User: The target is an HTH luxR-type domain-containing protein from Oscillospiraceae: MEPRTLEELYRRYAGELYLYAYSLCQNEAQAQDLTAEAFCRALLALDGADAGWRSWLYKVCRNLWLDQVRRSRRLAPEPPGPELAAEGDVLEELLQEERRRAVYRAVQALSPVDREIVTLHYYGGLSLKEAGEAMGLTPGAARTLLCRARKKLKSRLEGQI

The starting design is a 63-residue minibinder: DDDDDDDEELKRLYRKLKRLFKAMLSVEFFFSKTGGDKEIEDKLIRFLIKQMEKAIKKIKKLR

Predicted starting complex, target first:
Amino acid sequence: MEPRTLEELYRRYAGELYLYAYSLCQNEAQAQDLTAEAFCRALLALDGADAGWRSWLYKVCRNLWLDQVRRSRRLAPEPPGPELAAEGDVLEELLQEERRRAVYRAVQALSPVDREIVTLHYYGGLSLKEAGEAMGLTPGAARTLLCRARKKLKSRLEGQI
Amino acid sequence: DDDDDDDEELKRLYRKLKRLFKAMLSVEFFFSKTGGDKEIEDKLIRFLIKQMEKAIKKIKKLR
Repeated sequence: MEPRTLEELYRRYAGELYLYAYSLCQNEAQAQDLTAEAFCRALLALDGADAGWRSWLYKVCRNLWLDQVRRSRRLAPEPPGPELAAEGDVLEELLQEERRRAVYRAVQALSPVDREIVTLHYYGGLSLKEAGEAMGLTPGAARTLLCRARKKLKSRLEGQI
Repeated sequence: DDDDDDDEELKRLYRKLKRLFKAMLSVEFFFSKTGGDKEIEDKLIRFLIKQMEKAIKKIKKLR
């Protein structure tokens, strides 16, 4: 009877829905778009009751994909039905390169504060303002911090690459 | 008119809501690809969820 929290809903359904969306479109960015759109529609349309969340998410995600296919010049094959997600991380199919590993090591070598602003902004997709809010910083302080973190990251990468 | 201003604000808030959700997915992609610290990932996800909750409250207030 109690409404489920946004955190519970995200953690239960987001990964599953992403894998389904990816199975439809075979494109990481498009799968993210489909997943976000379907999930956000559900958050605004459904009551706290949970009975239809999974089926609603799948239906909306599939319909959104079909609409995108119809707008293209050629029709794609019919999408498959819902599939059980593989237990592995399908995103591991996106190969890592030595440059990406060097960047990761350089980011891990940053101070916790520098690492946080870089992670939120570059990898979390937050605007500088949003990343600053996450860290309790004014926009000016966030800009200064990001600038310093970028210089440290660049220096480390030049020494390693 | 006030209704026109609310409609633009609703569109802006909805776009923000989607951007925050995509940011959560991007955070998970980063930590999965780079083997990042799970505790840091969880803190970022929970923060993004809080921002989404604020946006949802504003959207429902305007509807």

Where does it sit?

Model: All structures and binding outcomes here are computed, not measured. The binder's two helices cover a largely nonpolar patch that includes target Leu6, Tyr10, Phe39, Cys40, Leu43 and Leu44. Binder Phe21 lies against target Tyr10, Thr35, Ala36 and Phe39, while binder Lys18, Lys22 and Asp42 form salt bridges with target Glu37, Asp33 and Arg11, respectively.

User: What does Tyr14Glu/Glu28Val/Ile40Lys do to the binder?

Model: Predicted affinity falls, so the starting design remains the current lead. In helix 1, binder Tyr14 hydrogen-bonds to target Glu37 and covers Cys40 and Leu44, whereas glutamate only grazes Leu44. Binder Val28 cannot keep Glu28's hydrogen bond to target Tyr10, and binder position 40 has no lasting contact either way. Both losses plausibly matter, but their effects cannot be separated.

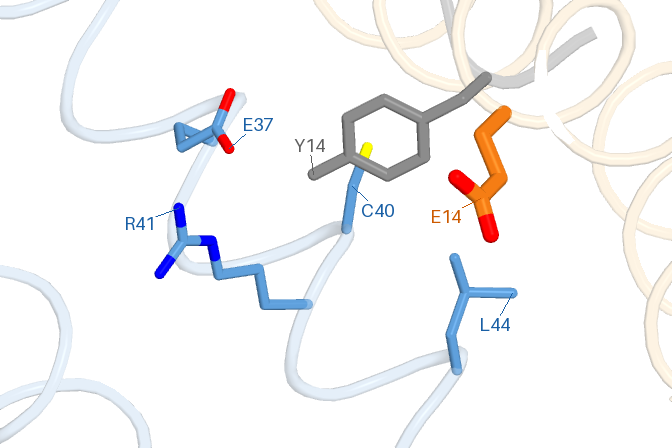
Tyr14Glu beside target Glu37, Cys40, Arg41 and Leu44, with the old side chain gray, the new one orange and target residues blue. Throughout, dashed lines are the polar contacts of just the one model drawn; some don't hold up in repeat predictions, and the text doesn't count them.

User: What about Glu53Val?

Model: This variant outperforms the start in silico and becomes the current lead. In helix 2, binder Glu53 rests against target Leu6. Valine keeps that contact and adds target Pro3, which binder Ile49 also reaches as the pose shifts. A nonpolar side chain probably suits these hydrocarbon neighbors better than a carboxylate does.

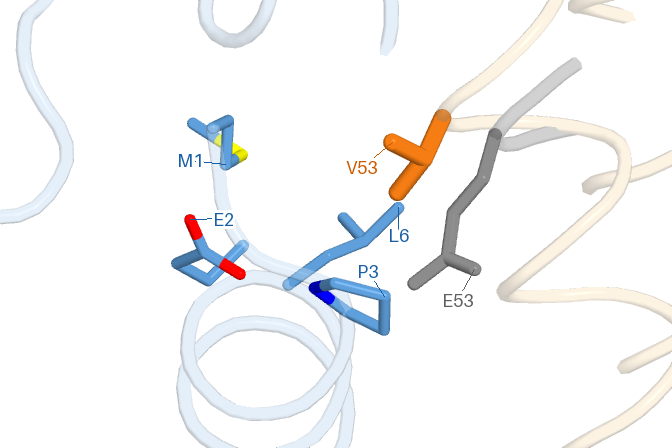
Glu53Val beside target Pro3 and Leu6.

User: And Leu25Tyr?

Model: It underperforms in silico, so leucine stays. Binder Leu25, in helix 1, contacts target Tyr10 and Gln32. Tyrosine trades Tyr10 for target Tyr18, and the backbone of binder Met24 loses a hydrogen bond to Tyr10. The larger ring may disturb how the helix sits.

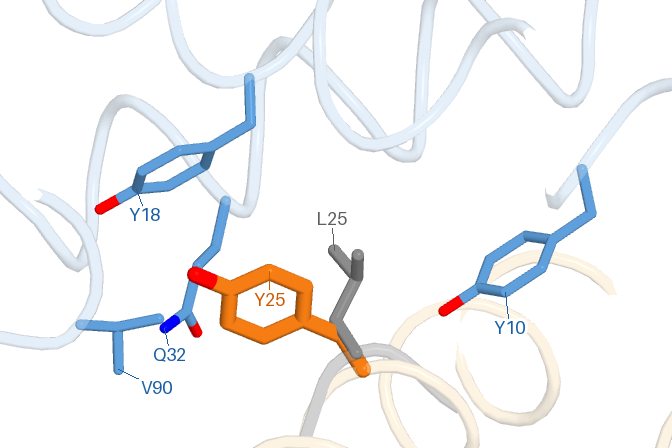
Leu25Tyr among target Tyr10, Tyr18, Gln32 and Val90.

User: How does Phe29Trp fare?

Model: Predicted affinity is about the same, and the change is not kept. Binder Phe29, in helix 1, touches target Val90, while tryptophan finds no stable partner. That contact seems to contribute little.

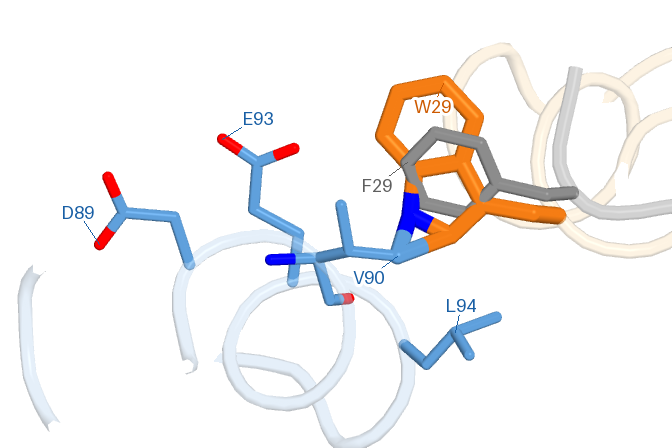
Phe29Trp with target Val90, Glu93 and Leu94.

User: What happens with Tyr14Phe/Ser32Ala?

Model: Predicted affinity rises, and both helix 1 changes join the current lead. Without the hydroxyl, binder Phe14 gives up the hydrogen bond to target Glu37, but its ring still lies against Glu37, Cys40 and Leu44 and now meets Arg41 too. Binder position 32 only brushes target Glu93 as either residue, although alanine generally favors a helix. The hydrogen bond looks dispensable, but either change could supply the gain.

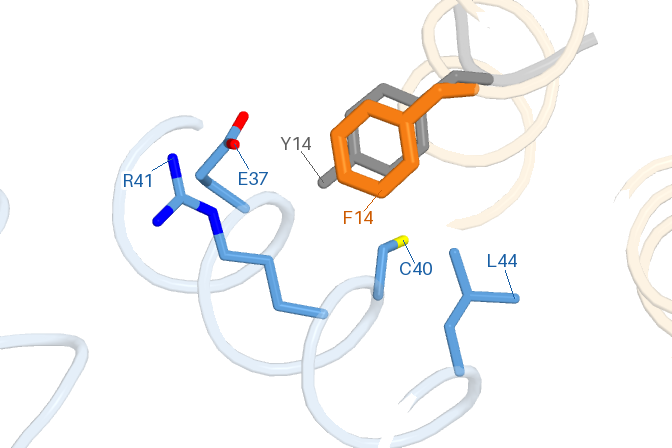
Tyr14Phe beside target Glu37, Cys40, Arg41 and Leu44.

User: What about Phe14Val/Lys18Pro/Asp42Ala?

Model: The variant underperforms the current lead in silico and is dropped. Binder Val14 loses the ring's contacts. Binder Pro18 still touches target Cys40 but lacks lysine's salt bridges to target Asp33 and Glu37, and Ala42, in binder helix 2, loses the bridge to target Arg11. Proline also tends to disrupt helices, so there are several plausible causes.

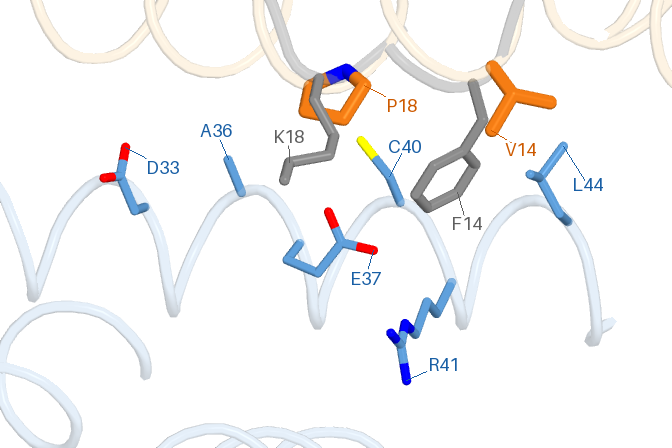
Lys18Pro and Phe14Val with target Asp33, Glu37, Cys40 and Leu44.

User: And Leu17Ile/Glu28Asp/Ile59Leu?

Model: Predicted affinity falls, leaving the current lead in place. The changed residues keep their respective target partners, Cys40, Tyr10 and Leu44. Elsewhere, binder Leu25 gains target Thr35, but binder Lys18, Phe21 and Ile56 lose target Cys40, Ala14 and Leu44, respectively. Even conservative changes in branching or length may unsettle the surrounding fit.

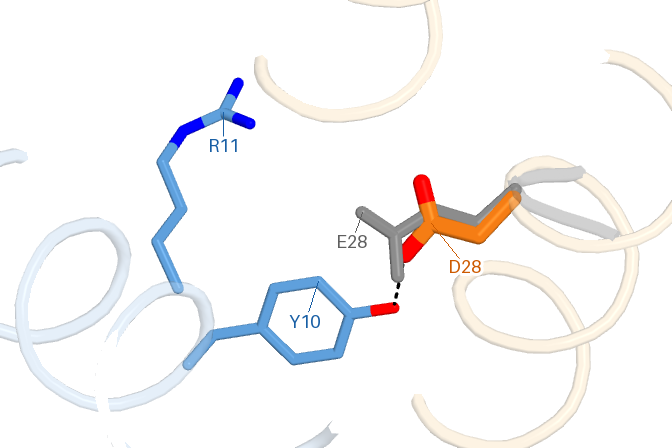
Glu28Asp beside target Tyr10 and Arg11.

User: What does Leu10Ile/Ser26Arg/Thr34Ile do?

Model: It outperforms the current lead in silico, and all three helix 1 changes carry forward. None of the old residues has a lasting target contact. Binder Arg26 now hydrogen-bonds to target Gln32 and the backbone of Gly124, binder Ile34 meets target Tyr104, and binder Ile10 stays unengaged.

The pose shifts too: binder Phe21, Ala23 and Leu25 gain target Cys40, Gly124 and Thr35, respectively, while binder Phe29 leaves target Val90 and Leu94. Arginine's reach and isoleucine's nonpolar surface could both help, though neither is tested alone.

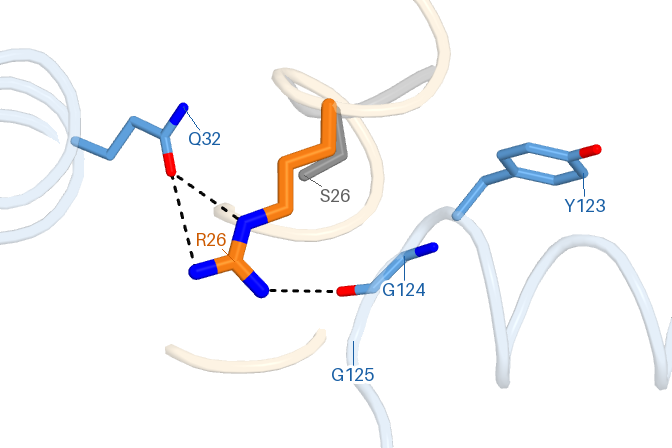
Ser26Arg with target Gln32, Tyr123, Gly124 and Gly125, the old binder overlaid on the new pose.

User: How about Lys16Leu/Glu28Thr/Ala55Ile?

Model: The variant roughly ties in silico and is not adopted. Binder Lys16 skims target Glu133, whereas leucine rests on target Glu130. Binder Thr28 keeps the hydrogen bond to target Tyr10 with less packing, and binder position 55 remains out of steady contact. Gains elsewhere, including a salt bridge from binder Arg12 to target Glu133, may offset losses such as binder Val53's contact with target Leu6.

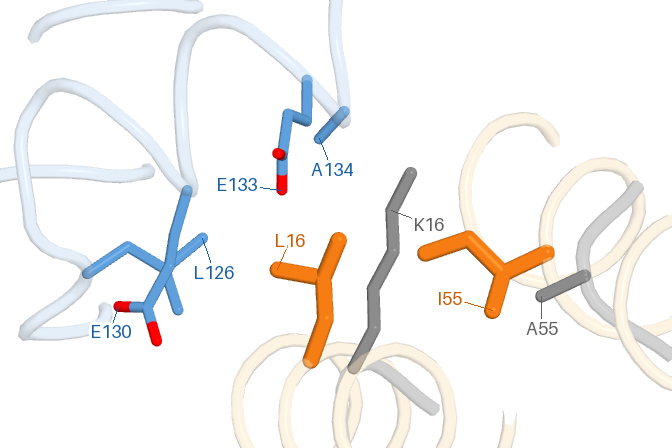
Lys16Leu and Ala55Ile with target Leu126, Glu130, Glu133 and Ala134.

User: And Leu20Lys/Glu28Thr/Gly36Lys?

Model: Predicted affinity hardly moves, so the current lead stands. Binder Leu20 only grazes target Leu126, while lysine there forms a salt bridge with target Glu130. Binder Thr28 again hydrogen-bonds to target Tyr10, and position 36, in the binder's loop, has no steady partner. The new bridge brings no net gain in this combination, perhaps because water competes for the charges.

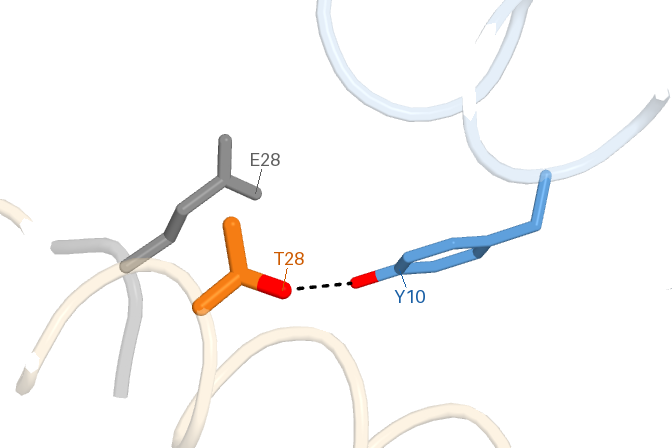
Glu28Thr beside target Tyr10.

User: What does Arg46His do?

Model: It performs about equally in silico, and arginine stays. In helix 2, binder Arg46 forms a salt bridge with target Glu7 but also sits near the positive target Arg11. Histidine gives up both attraction and repulsion, scarcely reaching Glu7, while binder Lys43 gains a bridge to target Glu116. These effects may cancel.

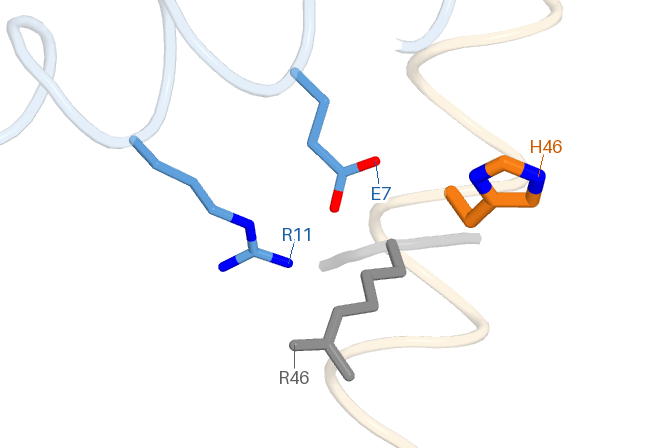
Arg46His beside target Glu7 and Arg11.

User: What about Phe14Trp/Phe30Arg?

Model: Predicted affinity falls, and both phenylalanines stay. Binder Trp14 keeps target Cys40, Arg41 and Leu44 but loses Glu37. Farther along helix 1, Arg30 gives up Phe30's contact with target Tyr123, and binder Arg26 loses its hydrogen bond to target Gln32. The bulkier ring, the lost aromatic contact or a new positive charge near Arg26 could be responsible.

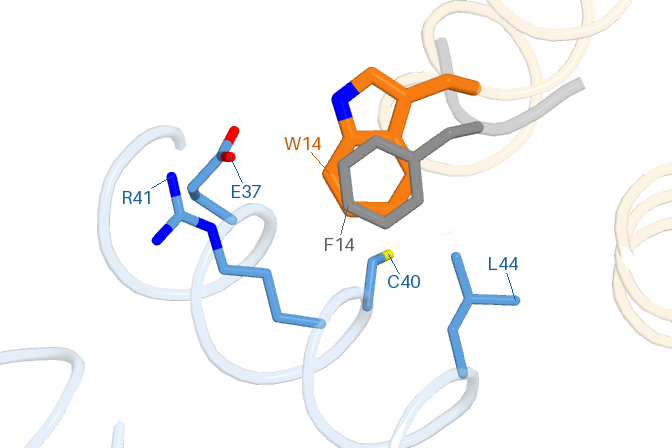
Phe14Trp with target Glu37, Cys40, Arg41 and Leu44.

User: How does Met52Val fare?

Model: This helix 2 change underperforms in silico and is discarded. Both side chains touch target Leu6, so the direct contact does not explain it. Elsewhere, binder Phe21 trades target Ala14 and Thr35 for Leu43, binder Lys18 loses target Ala36, and binder Leu17 gains target Leu44. Long, flexible methionine may support a fit that short, branched valine cannot.

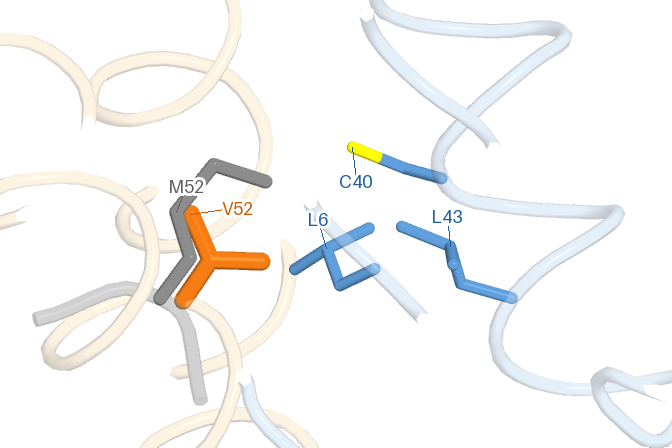
Met52Val with target Leu6, Cys40 and Leu43.

User: And Arg46His/Lys50Arg?

Model: Predicted affinity stays about level, and neither change is kept. Binder His46 has no stable contact, and binder position 50 only skims target Pro3 as either residue. Binder Lys43 again pairs with target Glu116, possibly making up for the lost bridge to target Glu7.

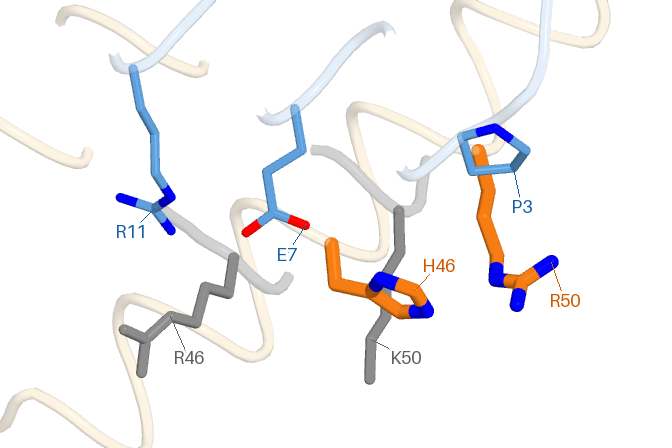
Arg46His and Lys50Arg with target Pro3, Glu7 and Arg11.

User: What happens with Glu28Gln/Leu44Ala?

Model: The result is a near tie in silico, so the current lead holds. Binder Gln28 keeps both the hydrogen bond and the packing with target Tyr10, suggesting that a charge is unnecessary there. In helix 2, binder Leu44 contacts target Glu116 and Thr119, whereas alanine merely brushes target Leu120, at no evident net cost.

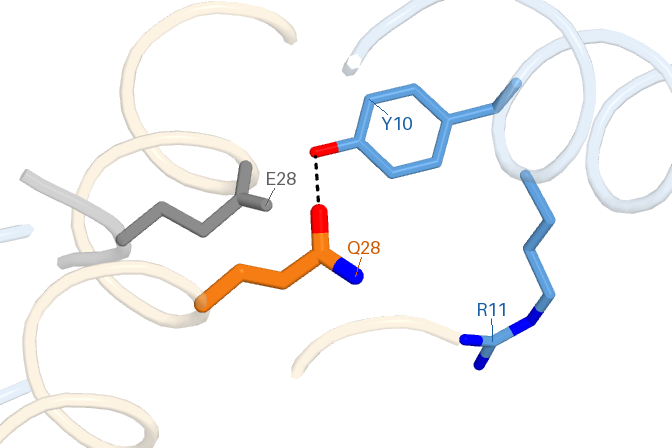
Glu28Gln beside target Tyr10 and Arg11.

User: How about Asp2Asn/Glu28Thr/Ala55Ile?

Model: Predicted affinity is essentially unchanged, and the variant is set aside. Binder positions 2 and 55 have no lasting contact before or after, and Thr28 preserves the hydrogen bond to target Tyr10. Binder Lys18 and Asp37 gain salt bridges to target Asp33 and Arg115, perhaps balanced by lost packing at binder Phe21 and Lys22.

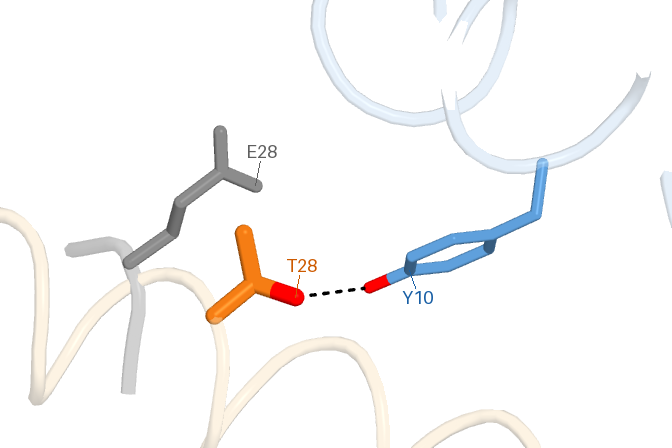
Glu28Thr with target Tyr10.

User: And Arg19Lys/Arg63Tyr?

Model: It roughly matches the current lead in silico and does not replace it. Binder Lys19 keeps arginine's salt bridge to target Glu130 with less packing, so either positive residue seems to serve. At the binder's C-terminus, position 63 only grazes target Leu44 in both forms.

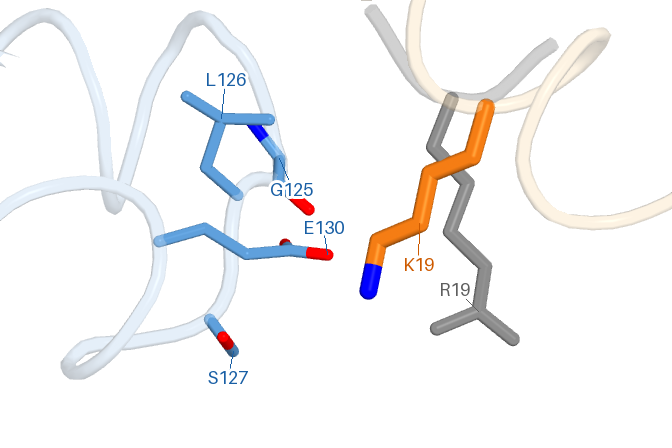
Arg19Lys with target Leu126 and Glu130.

User: Which design comes out best overall?

Model: The one carrying Leu10Ile/Tyr14Phe/Ser26Arg/Ser32Ala/Thr34Ile/Glu53Val far outperforms the start in silico, and its interface is predicted with confidence. Its sequence is: DDDDDDDEEIKRLFRKLKRLFKAMLRVEFFFAKIGGDKEIEDKLIRFLIKQMVKAIKKIKKLR

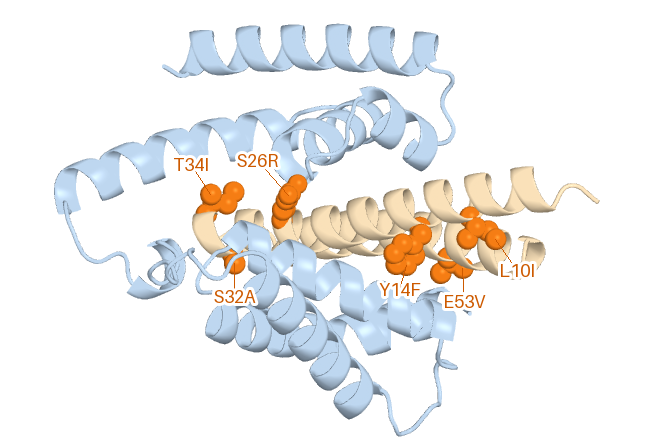
The final complex, with the target pale blue, the binder pale orange and side chains that differ from the start as orange spheres.

User: What does this target want from a binder?

Model: The predictions favor closely fitting nonpolar side chains on both helices. In helix 1, binder Phe14, Leu17, Phe21 and Leu25 cover the target surface from Tyr10 to Cys40 and Leu44. In helix 2, binder Ile49, Met52 and Val53 gather around target Pro3 and Leu6, while binder Ile56 and Ile59 meet target Leu44. Single changes support Leu25, Met52 and Val53 most directly.

Around that core, the favored design has binder Arg26 reaching target Gln32 and Gly124, binder Phe30 and Ile34 against target Tyr123 and Tyr104, and positive residues at binder positions 18, 19 and 22 facing target Glu37, Glu130 and Asp33. Binder position 28 appears to suit a hydrogen-bonding partner for target Tyr10, with glutamate, glutamine and threonine all tolerated, though the aspartate variant underperforms despite keeping the bond.

The predictions disfavor tyrosine at binder position 25 and valine at 52. Less certainly, because they come with other changes, they disfavor glutamate, valine or tryptophan at 14, proline at 18, valine at 28 and arginine at 30. Extra salt bridges at the edge of the site do not reliably raise predicted affinity.